Side-chain replacements in a minibinder against a Methanomicrobiaceae protein

The target is the nitrile hydratase alpha/thiocyanate hydrolase gamma domain-containing protein from Methanomicrobiaceae.

Target sequence: MTDQKYQSGMMKTVEAILDDARNRSMENLERDLTGLGFVQIGADPAAVAMEHRGEELYLEMELDDAGVVHSYILIPFEEKKQKQERFRW

Starting binder sequence: MRHRRFRRSLYRRPPASWSDDDLRDYLVGFLRRRKRFYGIEVDLDLDNLTIGSISDAIIDELIEYFASFGNMTETAAQVLAAKRERRAAQ

Computed backbone of the complex, before any changes:
Amino acid sequence: MTDQKYQSGMMKTVEAILDDARNRSMENLERDLTGLGFVQIGADPAAVAMEHRGEELYLEMELDDAGVVHSYILIPFEEKKQKQERFRW
Amino acid sequence: MRHRRFRRSLYRRPPASWSDDDLRDYLVGFLRRRKRFYGIEVDLDLDNLTIGSISDAIIDELIEYFASFGNMTETAAQVLAAKRERRAAQ
Repeated sequence: MTDQKYQSGMMKTVEAILDDARNRSMENLERDLTGLGFVQIGADPAAVAMEHRGEELYLEMELDDAGVVHSYILIPFEEKKQKQERFRW
Repeated sequence: MRHRRFRRSLYRRPPASWSDDDLRDYLVGFLRRRKRFYGIEVDLDLDNLTIGSISDAIIDELIEYFASFGNMTETAAQVLAAKRERRAAQ
């Protein structure tokens, strides 16, 4: 029950940044997230993916045409791995 | 209109109000990111994907997968499910 405080701290910090940045440029967001320890692992015109290895967190940000973060996925590495194994069409 | 206003309001509106074009664009973008960032095999023809062209079996798998992400992507799963139900009722 008490083991969640550690993970909640970094997740809460990232969520606060992303909630404030719905109208901000991706350049500012990447700088703030890099300062927290995230490293970019991929990007395309509409999305940026980053990882925090120390906290074992995967972050994926979706941008709209105006460069505003519209939605994001913030999950532990273990959950990402589980979701990589499920999709079959 | 596939403007950011649509994306920001999706989960604030009932799923029945989403257009097929908006849903398709969201699905395609989401699946492209699964291929690129997750390395998942996606054999769907994403360039030509339309909601009407997806088989029932594949739509059911997409609904389950989107729902597994929770919150924001679960809303997209609900929209897809509603559109599948409407199509099946015709």

Every structure and every effect on binding described here is a computational prediction, not a measurement.

Round 1 makes the replacement Y38M in the binder's first helix, where the tyrosine rests against target Y58, K80 and Q84 and has a backbone hydrogen bond to Q84. The modelled interface improves, and this variant becomes the running best. Methionine keeps the K80 and Q84 contacts, and binder M72 gains a backbone hydrogen bond to target S71. A slimmer nonpolar side chain may fit this site more easily than an aromatic ring.

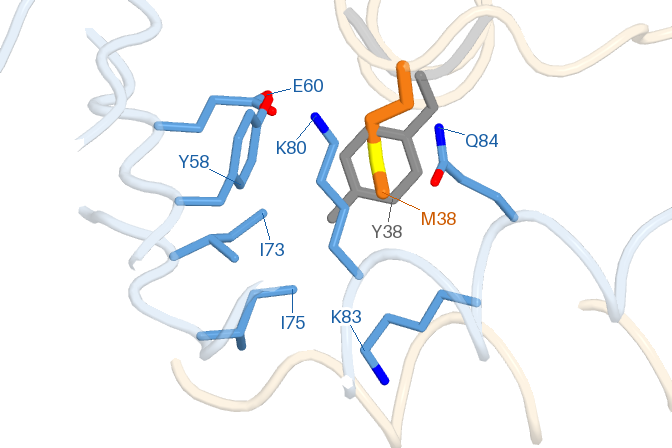
Y38M near target Y58, K80 and Q84, with the old side chain gray, the new one orange and target residues blue. Each close-up shows one of several predicted models, with close polar atoms joined by dashes; the text goes by what most predictions agree on, which may be fewer bonds.

Round 2 tries R33W in the same helix, removing an arginine that forms salt bridges with target E60 and E62. Predicted affinity decreases, so R33 stays. Tryptophan spreads over target A43, D44, A47, V48, A49 and E60 and hydrogen-bonds to D44, while binder R36 loses its bond to the backbone of target A43. The broader coverage apparently cannot make up for a positive charge on this acidic patch.

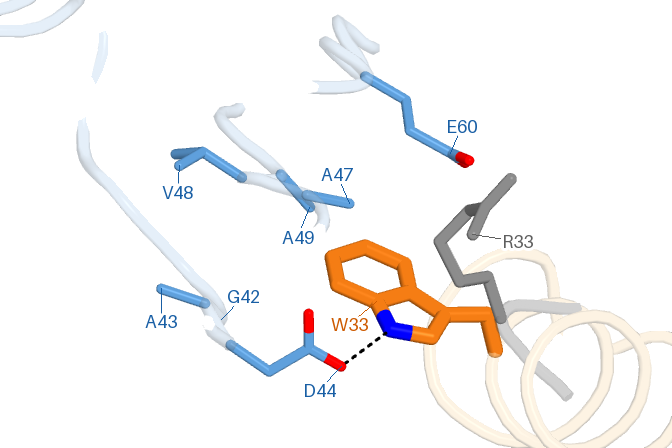
R33W beside target A43, D44, A47, V48, A49 and E60.

Round 3 introduces L31F, at a first-helix leucine that touches target W89. The replacement is expected to help and is carried forward. Phenylalanine also meets W89, and binder F30 and R34 now join it there, while binder R33 trades its salt bridge with target E60 for one with D44. The larger ring probably gives the target's tryptophan a more complete nonpolar seat.

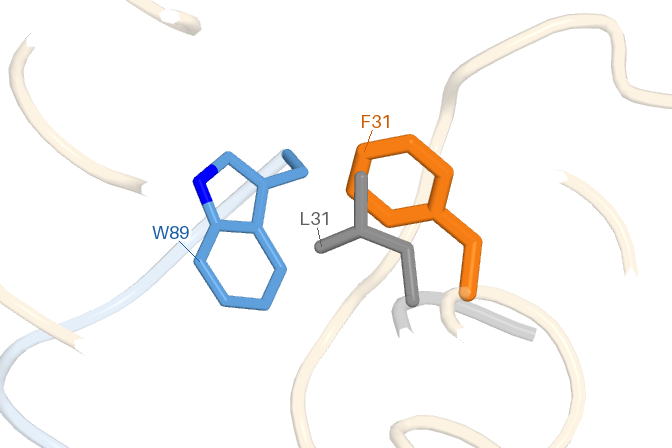
L31F next to target W89.

Round 4 combines F66V in the second helix with M72G and T73F in the following loop. None of the old residues is in steady contact with the target. Predicted affinity increases, and all three enter the running best. V66 stays off the interface, G72 grazes target S71, Y72 and I73, and F73 lies against target E60 and I73. The new ring plausibly adds packing while glycine lets the loop settle, but this round cannot divide the credit.

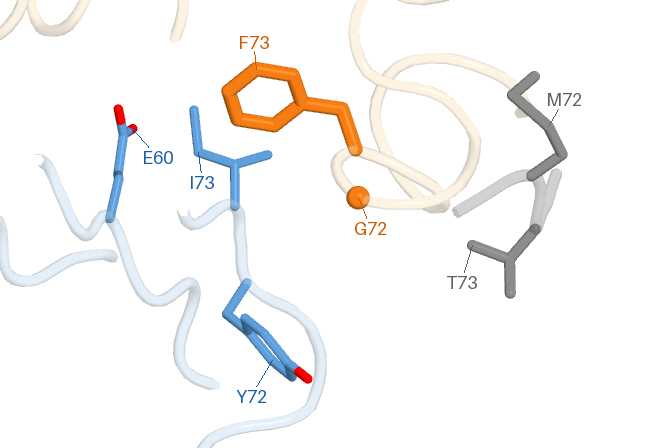
T73F and M72G near target E60, Y72 and I73, with the old binder laid onto the new pose.

Round 5 tests Y65E in the second helix, where the tyrosine contacts target K83, F87 and W89. The modelled interface is essentially unchanged in quality, and Y65 is retained. Glutamate still reaches F87 and W89 and hydrogen-bonds to W89, but binder E61 loses its own bond to that tryptophan and binder E41 loses a salt bridge with target R88. Gains and losses seem to cancel.

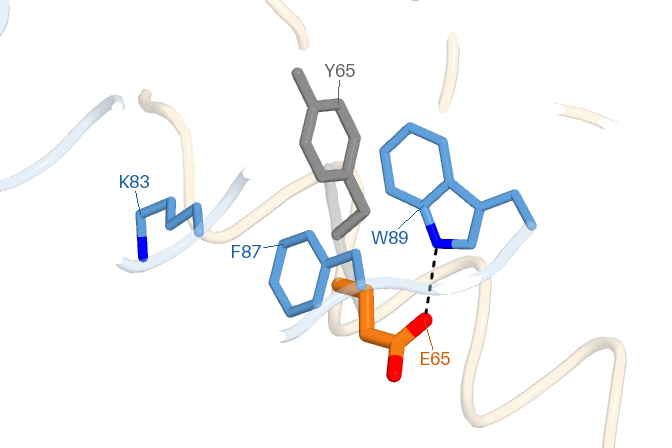
Y65E among target K83, F87 and W89.

Round 6 brings together E41P, E61D and G72A. Loop residue E41 pairs with target R88 and bonds backbone to backbone with target W89, second-helix E61 touches and hydrogen-bonds to W89, and G72 skims target S71, Y72 and I73. The modelled interface deteriorates sharply, and the set is dropped. The binder shifts, with P41 only brushing target F87, D61 lacking any lasting contact and A72 leaning on target S71 and Y72. Proline has neither a charge nor a backbone NH, and aspartate has less reach than glutamate, so a looser hold on the target's tail is plausible, though no single replacement can be blamed.

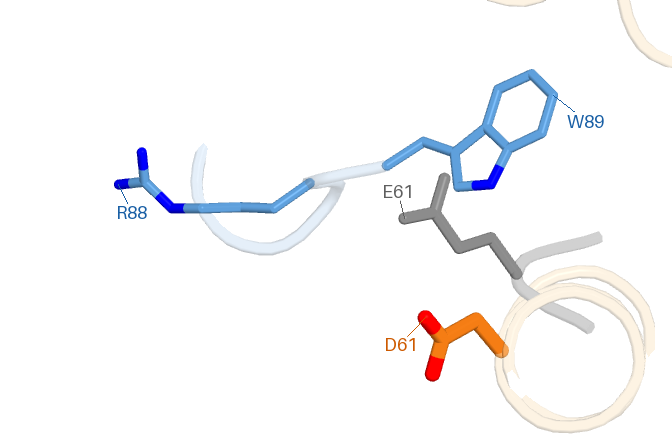
E61D with target R88 and W89.

Round 7 makes G72R alone, at the loop glycine that lightly contacts target S71, Y72 and I73. Predicted affinity decreases steeply, so glycine remains. Arginine lies against target Y72 and hydrogen-bonds to it, but binder R34 and I40 come away from target W89. A long side chain here may disturb the seating of the whole binder, or the loop may need glycine's backbone freedom.

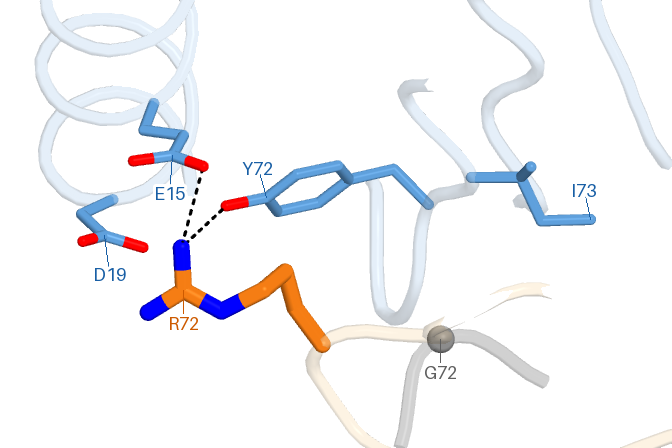
G72R near target E15, D19, Y72 and I73.

Round 8 examines R34K in the first helix, where arginine forms a salt bridge with target E60 and rests on target W89. This is expected to hurt a great deal and is not kept. Lysine pairs with target E60 and E62 and touches target I73, but it leaves W89 and the binder changes position. Charge alone seems insufficient: arginine's length and flat guanidinium group may be what lets it serve both the acid and the ring.

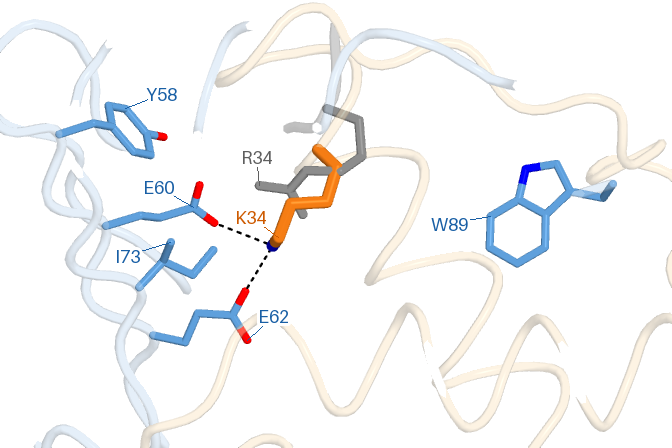
R34K among target Y58, E60, E62, I73 and W89.

Round 9 places L62W in the second helix, at another leucine touching target W89. Predicted affinity holds about level, and the running best stands. The new tryptophan keeps that contact, binder L44 gains a backbone hydrogen bond with W89, and binder Y65 parts from target K83. There appears to be room for extra bulk but little reward for it.

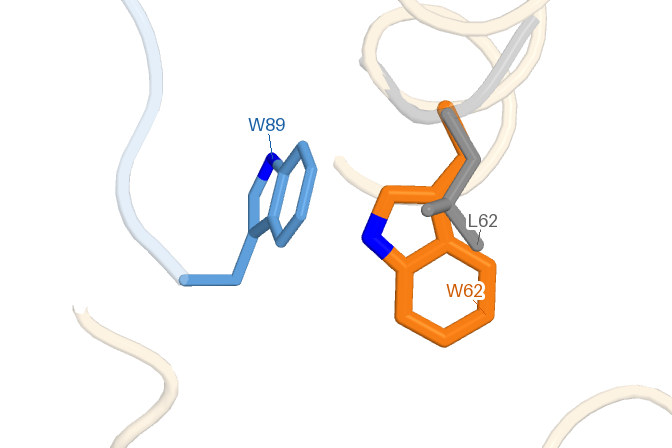
L62W beside target W89.

Round 10 tries L62M, replacing the same leucine against target W89. The modelled interface is neither better nor worse to any clear degree, so L62 stays. Methionine also contacts W89, and the backbone bond from binder L44 again appears, while binder E61 packs less closely with W89. With leucine, tryptophan and methionine faring alike, this position seems tolerant of different nonpolar shapes.

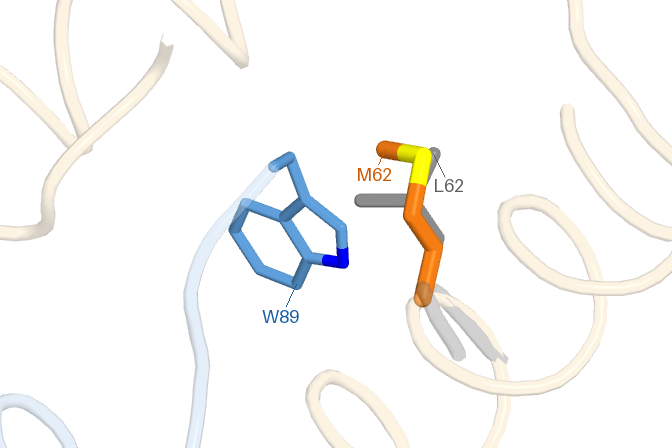
L62M beside target W89.

Round 11 returns to the first helix with M38L. In the running best, methionine lies against target Y58 and K80 and has a backbone hydrogen bond to target Q84. Little change in binding is expected, and M38 is retained. Leucine reproduces these contacts, which suggests that either medium-sized, nonaromatic side chain can fill the site.

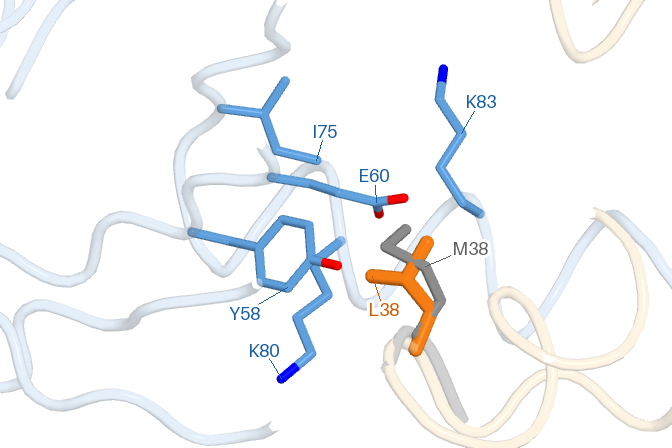
M38L near target Y58, I75, K80 and K83.

Round 12 joins Y11F, E61D and F73R. Loop residue Y11 touches target D64, E61 hydrogen-bonds to target W89, and F73 covers target E60 and I73. Predicted affinity decreases greatly, and none of the three is adopted. In a shifted pose, F11 meets target E62 and H70, and D61 touches W89 without the hydrogen bond. R73 stays on target I73 while pairing with target E62 and bonding to S71. E61D also appears in round 6, which makes it suspect, but in both cases its effect is mixed with those of other replacements.

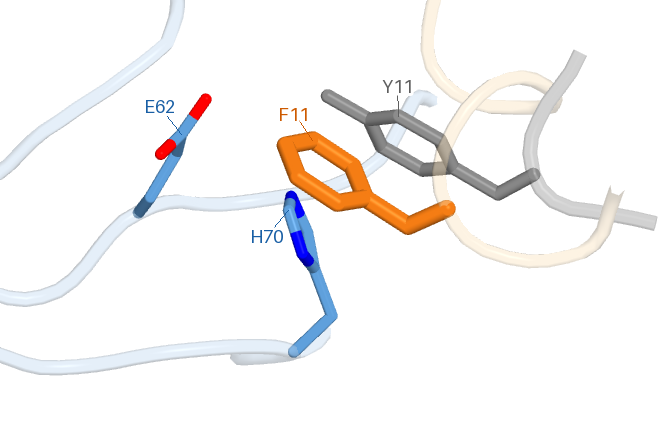
Y11F near target E62 and H70, with the old binder superimposed on the new pose.

Round 13 makes K83I in the binder's third helix, at a lysine with no stable target contact. The modelled interface improves, and the variant becomes the running best. Isoleucine has no stable target contact either, and nothing is gained or lost elsewhere, so the contacts do not explain the result.

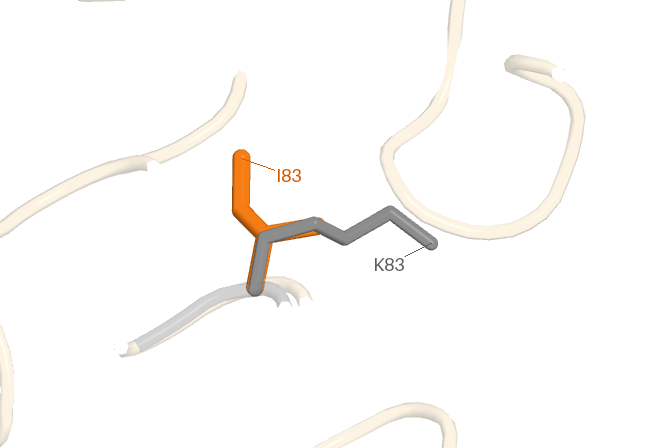
Binder K83I, with no target residue near enough to draw.

Round 14 tests F69D in the second helix, where the ring sits against target I73, I75 and K83. The replacement is expected to hurt and is set aside. Aspartate keeps the I73 contact and forms a salt bridge with target K83, but it loses I75 and brings a negative charge close to target E79. Reduced nonpolar contact and charge repulsion probably outweigh the new pairing.

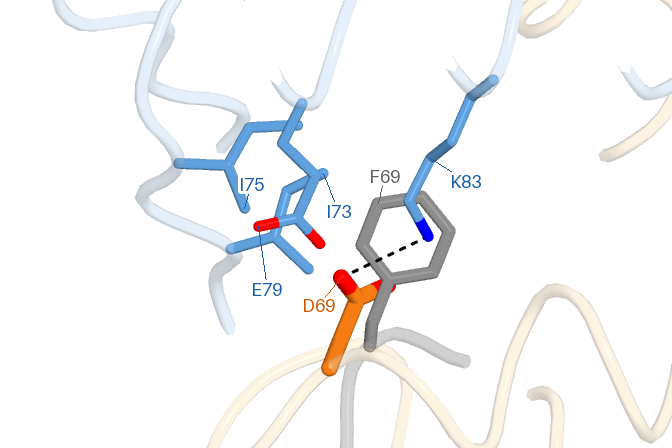
F69D among target I73, I75, E79 and K83.

Round 15 groups Y11F, F69M and G72M. Binder Y11 now hydrogen-bonds to target E62 and touches D64 and H70, F69 contacts target I73, I75 and K83, and G72 has a backbone hydrogen bond to target S71. The modelled interface deteriorates, leaving the running best as it is. F11 keeps its packing but lacks the hydroxyl that bonds to E62, M69 loses target I73, and M72 touches that isoleucine but gives up the S71 bond. Any of these losses could contribute.

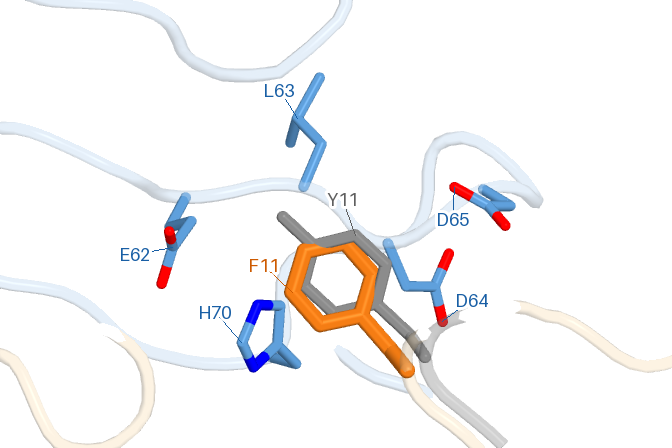
Y11F with target E62, D64 and H70.

Round 16 introduces F73I, at the loop phenylalanine spanning target E60 and I73. Predicted affinity decreases, and F73 is kept. The new isoleucine reaches only target I73, and neighboring binder G72 loses its bond to target S71. Nonpolar character alone seems not to be enough, and the ring's reach may also help position the loop.

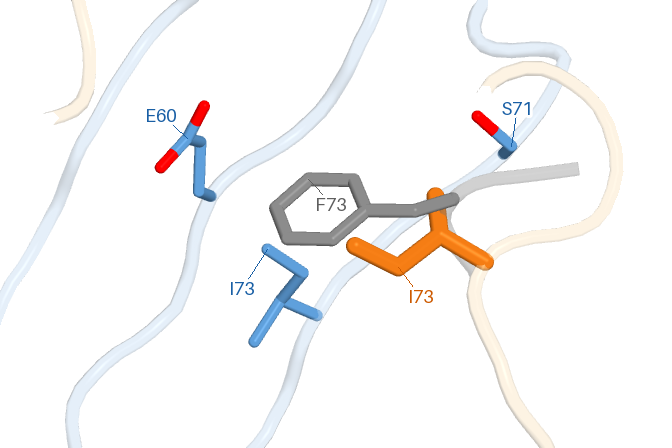
F73I near target E60, S71 and I73.

Round 17 tries F69K, again replacing the ring that meets target I73, I75 and K83. The modelled interface deteriorates, so F69 stays. Lysine finds no steady partner, and the hydrogen bonds from binder S68 to target K83 and from binder G72 to target S71 are lost. Since both charges fare poorly here, the likely need is nonpolar cover for the target's isoleucines.

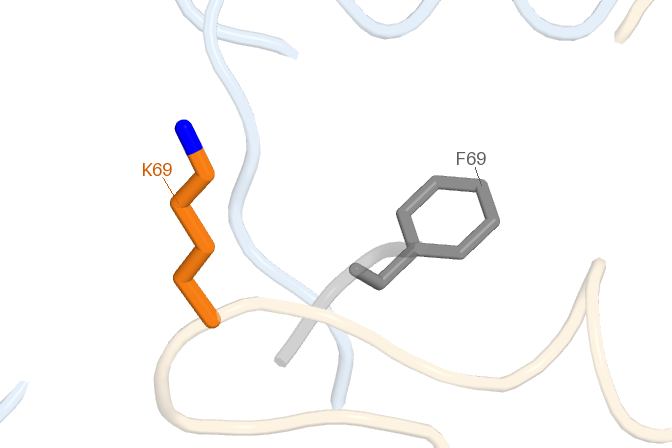
F69K with the old binder laid onto the new pose and no target residue near enough to draw.

Round 18 makes I40D in the loop after the first helix, where isoleucine contacts target Q84 and W89. It is expected to hurt and is not carried forward. Aspartate hydrogen-bonds to Q84 and still touches W89, but binder E61 loses its bond to W89 and binder M38 separates from target K83. A charged group probably suits the surroundings of the tryptophan less well than a hydrocarbon does.

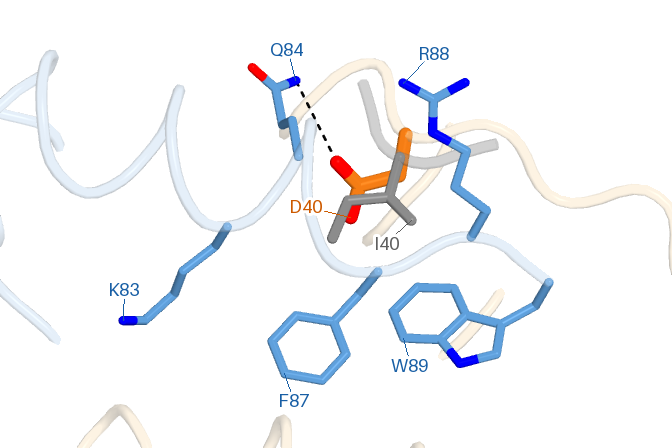
I40D among target K83, Q84, F87, R88 and W89.

The best design overall is the one from round 13, carrying L31F, Y38M, F66V, M72G, T73F and K83I. Its interface is predicted with confidence and is much improved over that of the start.

Final binder sequence: MRHRRFRRSLYRRPPASWSDDDLRDYLVGFFRRRKRFMGIEVDLDLDNLTIGSISDAIIDELIEYVASFGNGFETAAQVLAAIRERRAAQ

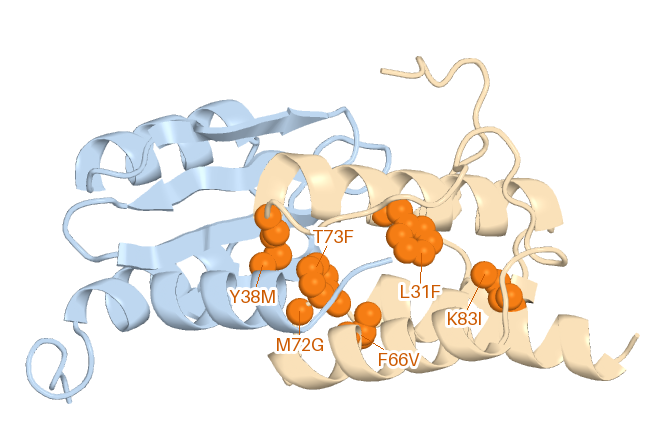
The final complex, with the target pale blue, the binder pale orange and the side chains that differ from the start as orange spheres.

The predictions favor a binder that encloses target W89 in mostly nonpolar side chains, here F31, I40, L44, I58, L62 and Y65. Phenylalanine is preferred to leucine at 31 and isoleucine to aspartate at 40, while 62 accepts other nonpolar residues and 65 tolerates glutamate. Arginine at binder position 34 links this cluster to target E60. Binder E41 and E61 add polar contacts to target R88 and W89 and appear worth keeping, though neither is tested alone.

Along the target's strands, the predictions favor binder R33 near target D44, methionine or leucine at 38 against target Y58 and K80, and phenylalanines at 69 and 73 over target I73 and its neighbors. Glycine is the preferred residue among those tried at binder position 72. Binder F37 contacts a broad patch around target A43 and A49 but is never varied.

They disfavor lysine at binder position 34, tryptophan at 33, either charge at 69, arginine at 72 and isoleucine at 73. A new salt bridge or hydrogen bond is generally not expected to repay lost packing against target W89 or the target's I73 and I75.